# Reshaping a helical minibinder against an SseB C-terminal domain

The target was a bacterial protein containing the C-terminal domain of enhanced serine sensitivity protein SseB, and the starting design was an 87-residue helical minibinder. All structures and binding effects described here were computed, not measured.

Target sequence: MHVGLCPPSVPTDALVPALQALFTREPAVRAAYLVEMHRGAERSDVSLMLTLAVTKGSEERLVQLTSLELNSLSPPPAMAVSMTCVSPDAPPPEYCHHGIQFYGT

Starting design: QNALFNYINYLLSKKFRELYNEQVSKEDLDEEEKKIVFEKLKKKLWSLAEDIASDVVKKFGAEKFSKEDIKRIVDIVEDQADVHLQQ

Backbone model:
Amino acid sequence: MHVGLCPPSVPTDALVPALQALFTREPAVRAAYLVEMHRGAERSDVSLMLTLAVTKGSEERLVQLTSLELNSLSPPPAMAVSMTCVSPDAPPPEYCHHGIQFYGT
Amino acid sequence: QNALFNYINYLLSKKFRELYNEQVSKEDLDEEEKKIVFEKLKKKLWSLAEDIASDVVKKFGAEKFSKEDIKRIVDIVEDQADVHLQQ
């Protein structure tokens, strides 16, 4: 119950353009969102949740491609990035409203 | 940092959601009963993570993941799961 959500608190100026470039080449990705997850007031266990609106059937392929792109970043992302996929045909999950949309619409 | 770290994280999160949905669809559970199922499944995340990591390591011929890596994966998936429950 103690997971807070906010926009990324770390710079995304390497991560976002790299993923935008990848997704421009991948029509299966319709939208992408970032939200920061944290626990407690000290924010000691922070991570980013990357939500991909991906056409059904392309989820695993796009997760693999996105994972490779994240792993190629130099410097590495300032906090761990987790991924989840959602349908592009439904409204984005409520938690996406606490972060940013950086691709699509 | 491991290229497979993010992939294992995705697989664990997906497996957790599948198991949760299977459990709650078997019966007509109220919200408190669903929370009990959810908390029980969170306690299994460690063993699930080890199984998934072992399978992925075998499939890709990769080096075994450390306990520290597995703990990090589990912690992140617990956070994701808690966020999805807040929905």

The binder sat on the target through its first and third helices. In the first, Ala3, Tyr7 and Tyr10 lay along the target helix running from Glu59 to Asn71, while Asn6 and Asn9 reached the strand carrying target Ser82 and Met83. In the third, Gln80 and Val83 covered a largely nonpolar patch that included target Met37 and Met49. Binder Asp79 and Asp82 formed salt bridges with target Arg39, and binder His84 and Gln87 met target Tyr95. This design served as the first lead, and each variant was made from, and compared with, the current lead.

## 1. Positions 1, 80 and 83

The first variant changed glutamine 1 to glutamate, glutamine 80 to glycine and valine 83 to phenylalanine. Gln1 had only grazed target Asn71. Gln80 had rested on target Met37 and Met49 and hydrogen-bonded to Ser82 and the Met83 backbone, while Val83 had nestled among target Val3, Leu5, Met37 and Tyr95.

The variant was predicted to bind far worse, and no reliable bound arrangement emerged. Glycine removes a side chain and tends to destabilize helices, and phenylalanine may have been too large for the valine's site. Either could have contributed.

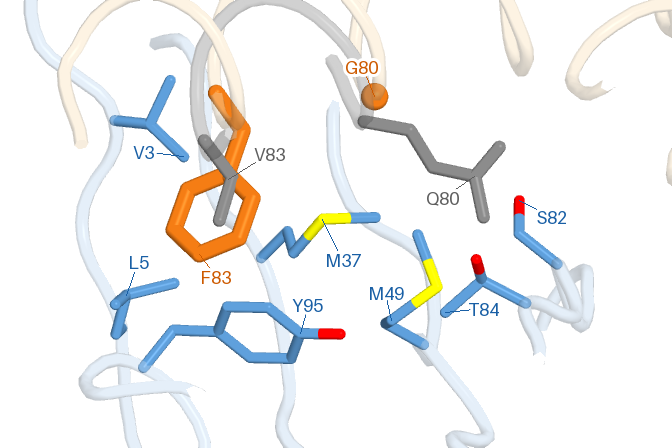
Valine 83 to phenylalanine and glutamine 80 to glycine near target Met37, Met49 and Tyr95, with old side chains gray, new ones orange and target residues blue. The close-ups each come from a single predicted structure, whose polar contacts are dashed; the text follows the consensus of the predictions, so the two can differ.

## 2. Positions 1 and 78

Glutamine 1 was changed to tryptophan and glutamate 78 to lysine. The old residues had merely brushed target Asn71 and Arg39, respectively.

This was a much poorer predicted binder, with an uncertain placement on the target. Such slight contacts did not explain the loss, although lysine may have brought an unfavorable positive charge near Arg39.

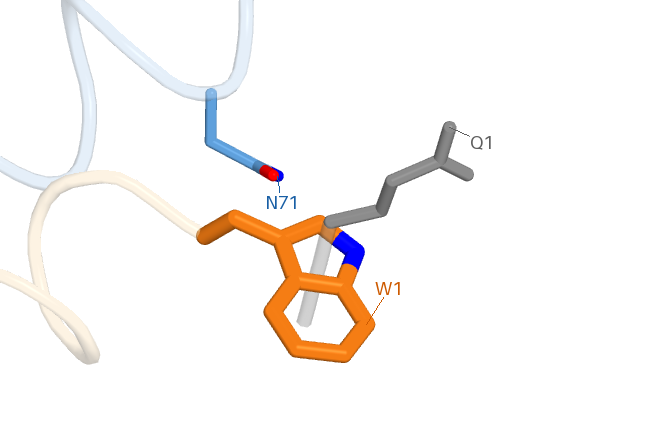
Glutamine 1 to tryptophan beside target Asn71, with the variant overlaid on the earlier design's pose.

## 3. Positions 10 and 78

Next, tyrosine 10 and glutamate 78 were both changed to phenylalanine. Tyr10 had leaned on target Val63, and Glu78 had lain just within reach of target Arg39.

Again the variant was predicted to bind much worse, and it had no dependable pose. Position 10 lost only a hydroxyl group. Since both replacements of Glu78 had accompanied large losses, its negative charge may have mattered, though neither was tested alone.

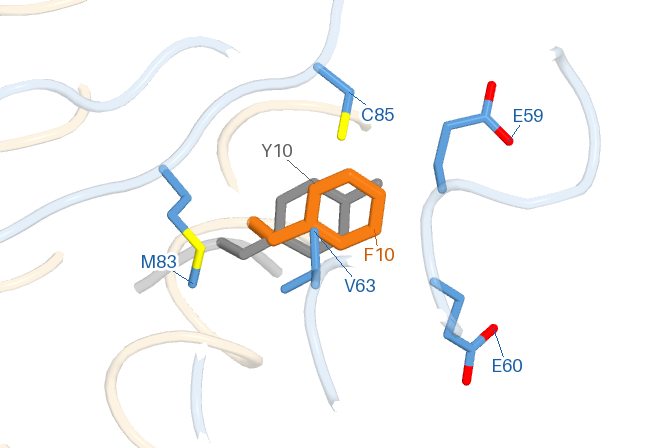
Tyrosine 10 to phenylalanine near target Glu59, Val63 and Cys85.

## 4. Positions 62 and 80

This variant changed alanine 62 to glutamate and glutamine 80 to leucine. Ala62 lay in a loop without lasting target contact, whereas Gln80 both packed and hydrogen-bonded.

The result was a poorer predicted binder. Glu62 stayed clear of the target. Leu80 still touched target Met37 and Met49 but could not hydrogen-bond to Ser82 or the Met83 backbone. Binder Val83 also lost target Met37, and binder His84 lost its hydrogen bond to target Tyr95. The site probably favored a polar tip despite its greasy surroundings.

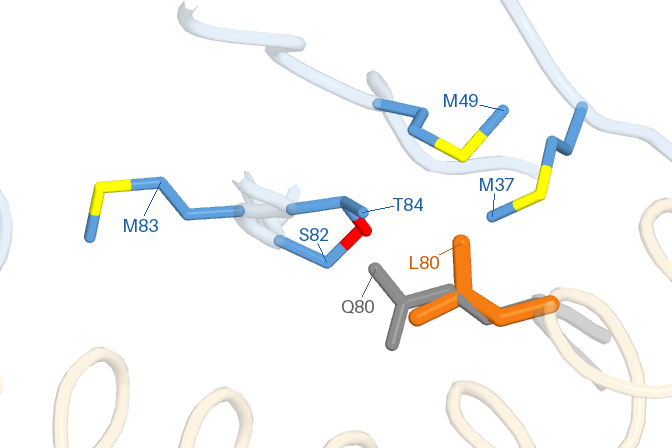
Glutamine 80 to leucine among target Met37, Met49, Ser82 and Met83.

## 5. Positions 7 and 10

Tyrosine 7 was changed to asparagine and tyrosine 10 to leucine. Tyr7 had lain across target Glu60 and Gln64, hydrogen-bonding to the former, and Tyr10 had covered target Val63.

Together these made a far poorer predicted binder. Leu10 reached target Glu59, Glu60, Val63 and Cys85, but Asn7 scarcely met Glu60 and Gln64. Binder Asn6 gained a hydrogen bond to target Ser67, while binder Asn9 and Gln87 lost contacts. The leucine's wider reach apparently could not replace the broad surface of the rings.

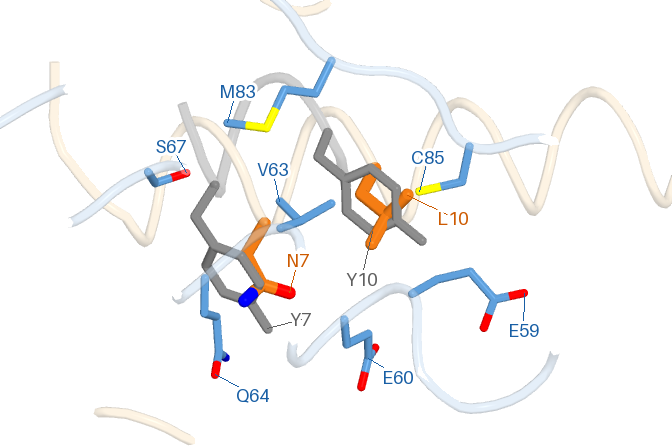
Tyrosine 7 to asparagine and tyrosine 10 to leucine along target Glu60, Val63 and Gln64.

## 6. Positions 7 and 78

Here the changes were tyrosine 7 to glutamate and glutamate 78 to lysine, at the residues facing target Glu60 and Gln64 and bordering target Arg39, respectively.

The variant was predicted to bind far worse and could not be placed with confidence. Both changes risked repulsion, putting an acid near Glu60 and a base near Arg39, and the first also removed an aromatic ring.

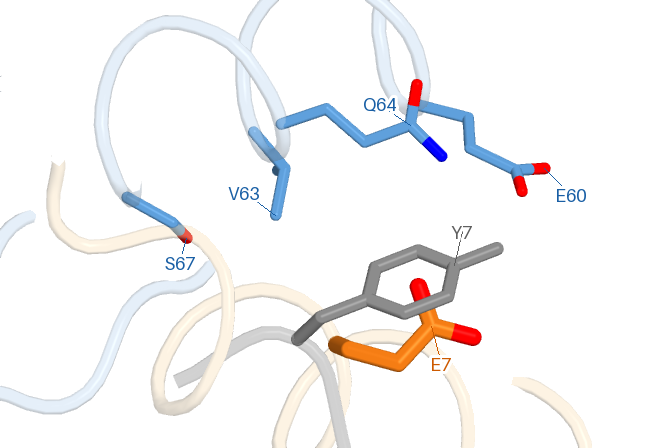
Tyrosine 7 to glutamate near target Glu60 and Gln64, with the variant overlaid on the earlier design's pose.

## 7. Positions 10 and 84

Tyrosine 10, which touched target Val63, was changed to methionine. Histidine 84, which packed against target Tyr95 and hydrogen-bonded to it, was changed to phenylalanine.

This pair was predicted to bind worse. Met10 spread over target Glu59, Val63, Thr84 and Cys85, and Phe84 met target Pro93 and Tyr95 without the hydrogen bond. New polar links formed, including a salt bridge from binder Lys14 to target Glu59, but binder Tyr7, Asn9 and Asp79 each lost some packing. The interface seemed to have shifted into a less favorable fit.

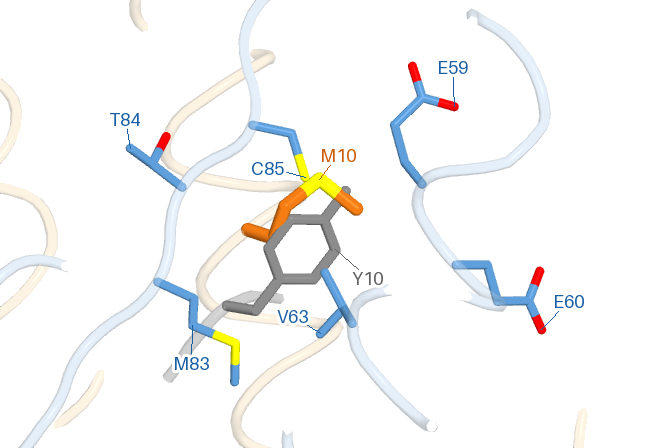
Tyrosine 10 to methionine near target Glu59, Val63, Thr84 and Cys85.

## 8. Positions 6 and 7

This variant changed asparagine 6 to tyrosine and tyrosine 7 to phenylalanine. Asn6 had touched target Met83, and Tyr7 had packed on target Glu60 and Gln64, with a hydrogen bond to Glu60.

It was predicted to bind better and became the current lead, carrying both changes forward. Tyr6 spanned target Ser67, Leu70, Val81 and Met83, plausibly filling a mostly nonpolar groove between helix and strand. Phe7 kept the packing without the hydrogen bond, suggesting that the ring mattered more than the hydroxyl.

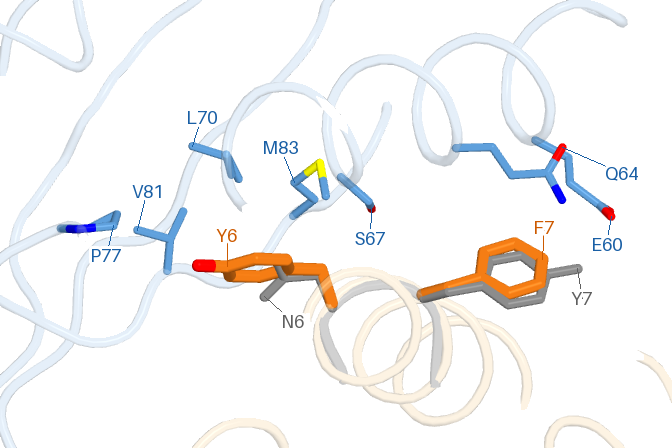
Asparagine 6 to tyrosine and tyrosine 7 to phenylalanine near target Glu60, Gln64, Leu70 and Val81.

## 9. Positions 7 and 10

Phenylalanine 7 was then changed to glutamate and tyrosine 10 to methionine. Their rings had covered target Glu60 and Gln64, and Val63, respectively.

The variant was a much poorer predicted binder than the current lead. Met10 kept Val63, but Glu7 only skimmed target Gln64 and Ser67, and binder Ala3 lost its contacts with target Ser67, Leu68 and Asn71. The ring at position 7 may have helped seat the start of the helix.

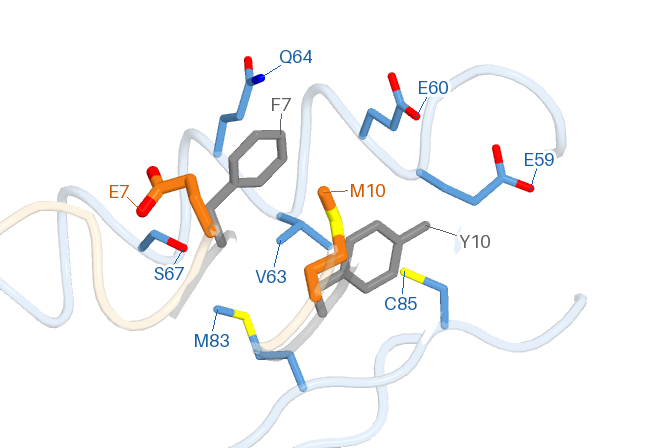
Phenylalanine 7 to glutamate and tyrosine 10 to methionine along target Glu60, Val63 and Gln64.

## 10. Positions 3 and 17

Alanine 3 was changed to isoleucine and arginine 17 to leucine. Ala3 had sat against target Ser67, Leu68 and Asn71, while Arg17 had lightly touched target Thr84.

These changes gave a poorer predicted binder. Ile3 kept Leu68 and Asn71 but lost Ser67, and Leu17 made no lasting contact. Binder Tyr10 and Val83 gained packing, but binder His84 lost its hydrogen bond to target Tyr95. A branched side chain may have fitted poorly where the helices approached closely, though the lost arginine could also have mattered.

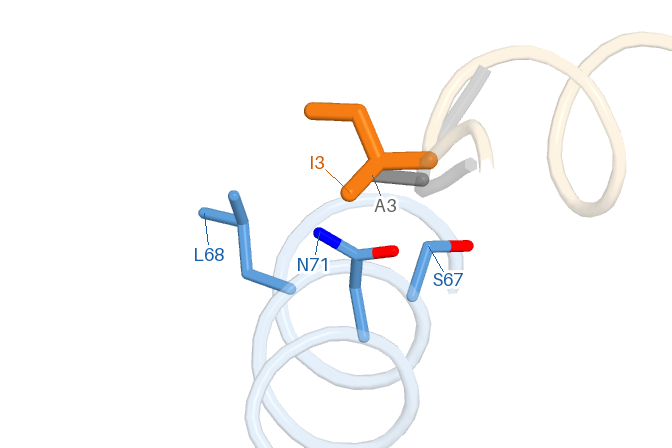
Alanine 3 to isoleucine against target Ser67, Leu68 and Asn71.

## 11. Positions 9 and 86

The next changes were asparagine 9 to phenylalanine and glutamine 86 to threonine. Asn9 had touched target Ser82, and in the current lead Gln86 hydrogen-bonded to the backbone of target Val3.

The variant was predicted to bind much worse, even though binder Phe7, Tyr10 and Val83 gained contacts. Phe9 still met only Ser82, while Thr86 fell out of contact. Threonine was probably too short to reach that backbone, and the new ring found no nonpolar partner.

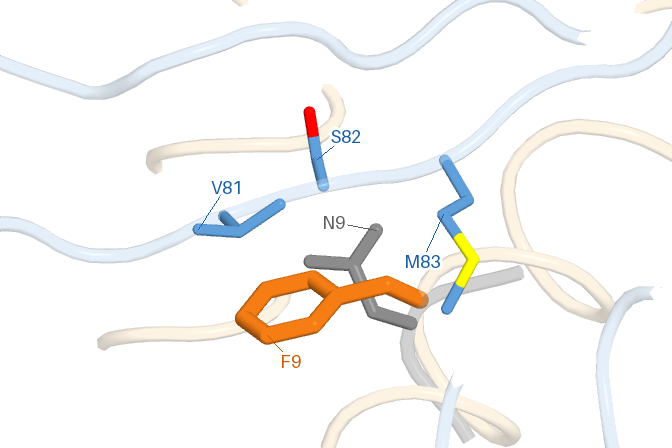
Asparagine 9 to phenylalanine beside target Val81, Ser82 and Met83.

## 12. Positions 7 and 39

Phenylalanine 7, lying on target Glu60 and Gln64, was changed to serine. Glutamate 39, which touched target Met1 from the binder's second helix, was changed to tyrosine.

A poorer predicted binder resulted. Ser7 made only a glancing contact with target Ser67, and Tyr39 had no stable partner. Binder Tyr6 gained target Asn71, but binder Ala3 again lost its hold on the target helix. Since serine is uncharged, this suggested that losing the ring was costly even without repulsion.

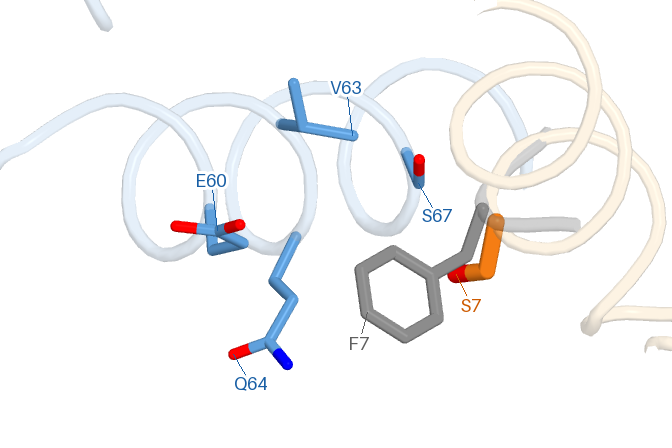
Phenylalanine 7 to serine near target Glu60, Gln64 and Ser67.

## 13. Positions 80 and 87

This variant changed glutamine 80 to leucine and glutamine 87 to asparagine. Gln80 had packed on target Met37 and Met49 and hydrogen-bonded to Ser82, while Gln87 had rested on target Pro93, Glu94 and Tyr95.

It was predicted to bind worse. Leu80 touched the same residues without the hydrogen bond, and the shorter Asn87 kept only Tyr95. Binder Val83 and His84 gained packing, but His84 lost its bond to Tyr95. As in variant 4, nonpolar contact seemed a poor substitute for the glutamine's amide.

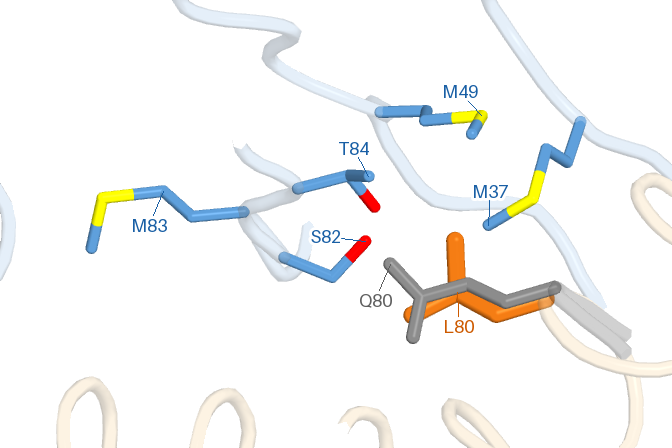
Glutamine 80 to leucine near target Met37, Met49, Ser82 and Thr84.

## 14. Positions 9, 34 and 82

Asparagine 9 was changed to alanine, lysine 34 to arginine and aspartate 82 to isoleucine. Asn9 had touched target Ser82, Lys34 had made no regular contact, and Asp82 had formed a salt bridge with target Arg39.

This was a better predicted binder, and it became the current lead with all three changes. Ile82 traded the salt bridge for packing on target Met1, His2 and Val3, while neither Ala9 nor Arg34 held on to the target. Binder Tyr10 gained target Cys85, and binder Ile76 gained target Ala80 and Ser82. Covering the target's N-terminus may have outweighed the ion pair, and alanine may have steadied the first helix, but the effects were not separated.

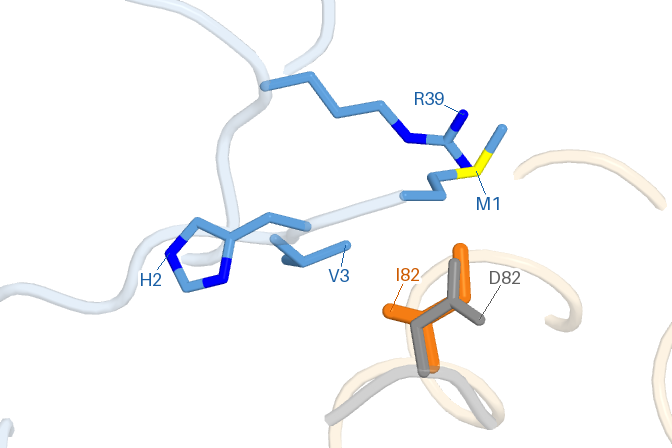
Aspartate 82 to isoleucine near target Met1, His2, Val3 and Arg39.

## 15. Positions 76 and 79

Isoleucine 76 was changed to leucine and aspartate 79 to alanine. Ile76 had touched target Ala80 and Ser82. Asp79 had packed on target Val3, Met37 and Arg39, forming a salt bridge with the arginine.

The variant was predicted to bind better, and both changes passed into the current lead. Leu76 added target Val81, Ala79 kept Met37 and Arg39, and binder Glu78 now packed against Arg39. Binder Gln80 lost target Met37 and its bond to the Met83 backbone. Both new residues favor helices more than the old ones, and Glu78 apparently took over as the arginine's acidic partner.

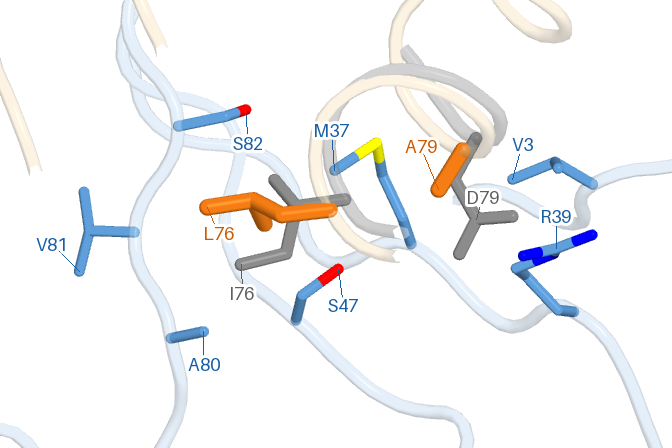
Isoleucine 76 to leucine and aspartate 79 to alanine near target Met37, Arg39, Ala80 and Val81.

## 16. Positions 55, 84 and 87

This variant changed aspartate 55 to lysine, histidine 84 to leucine and glutamine 87 to asparagine. Asp55 had made no lasting target contact, His84 had packed among target Met49, Thr84 and Tyr95, and Gln87 had touched Tyr95.

It was a far poorer predicted binder, with no trustworthy pose, and the current lead was kept. Altering both residues beside Tyr95 may have loosened that end of the interface, though the charge reversal at position 55 could not be excluded.

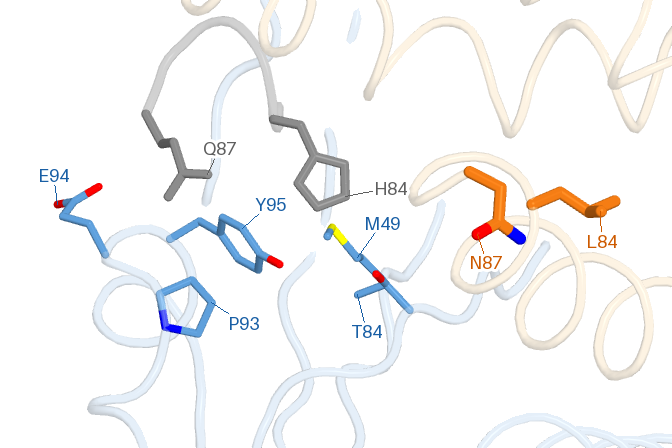
Histidine 84 to leucine and glutamine 87 to asparagine near target Met49 and Tyr95, with the variant overlaid on the earlier design's pose.

## The final design and what the target favors

Variant 15 was the best overall. It carried Tyr6, Phe7, Ala9, Arg34, Leu76, Ala79 and Ile82, had a confidently modelled interface, and was predicted to bind far better than the starting design.

Final design: QNALFYFIAYLLSKKFRELYNEQVSKEDLDEEERKIVFEKLKKKLWSLAEDIASDVVKKFGAEKFSKEDIKRIVDLVEAQAIVHLQQ

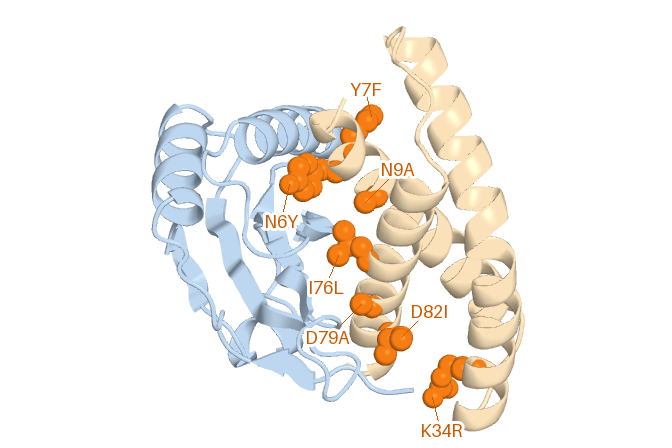
The final complex, with the target pale blue, the binder pale orange and side chains that differ from the start shown as orange spheres.

Because changes always came in groups, preferences at single positions remain inferences. Along the binder's first helix, the predictions favored a small residue at 3, an aromatic at 6 reaching target Leu70 and Val81, and a ring at 7 over target Glu60 and Gln64. They also favored keeping Tyr10 on target Val63 and having little bulk at 9.

Along the third helix, they favored compact nonpolar residues: Leu76 on the target strand, Ala79 by target Met37, Ile82 at the target's N-terminus and Val83 in the central patch. Selected polar groups accompanied these. Binder Glu78 formed a salt bridge with target Arg39 in the final model, Gln80 hydrogen-bonded to target Ser82, and Gln86 bonded to target His2 and the Val3 backbone. Binder His84 and Gln87 rested against target Tyr95.

The predictions argued against small or acidic residues at 7, extra bulk at 3, 9 or 83, loss of the acid at 78, nonpolar replacements at 80 or 84, and shorter side chains at 86 or 87.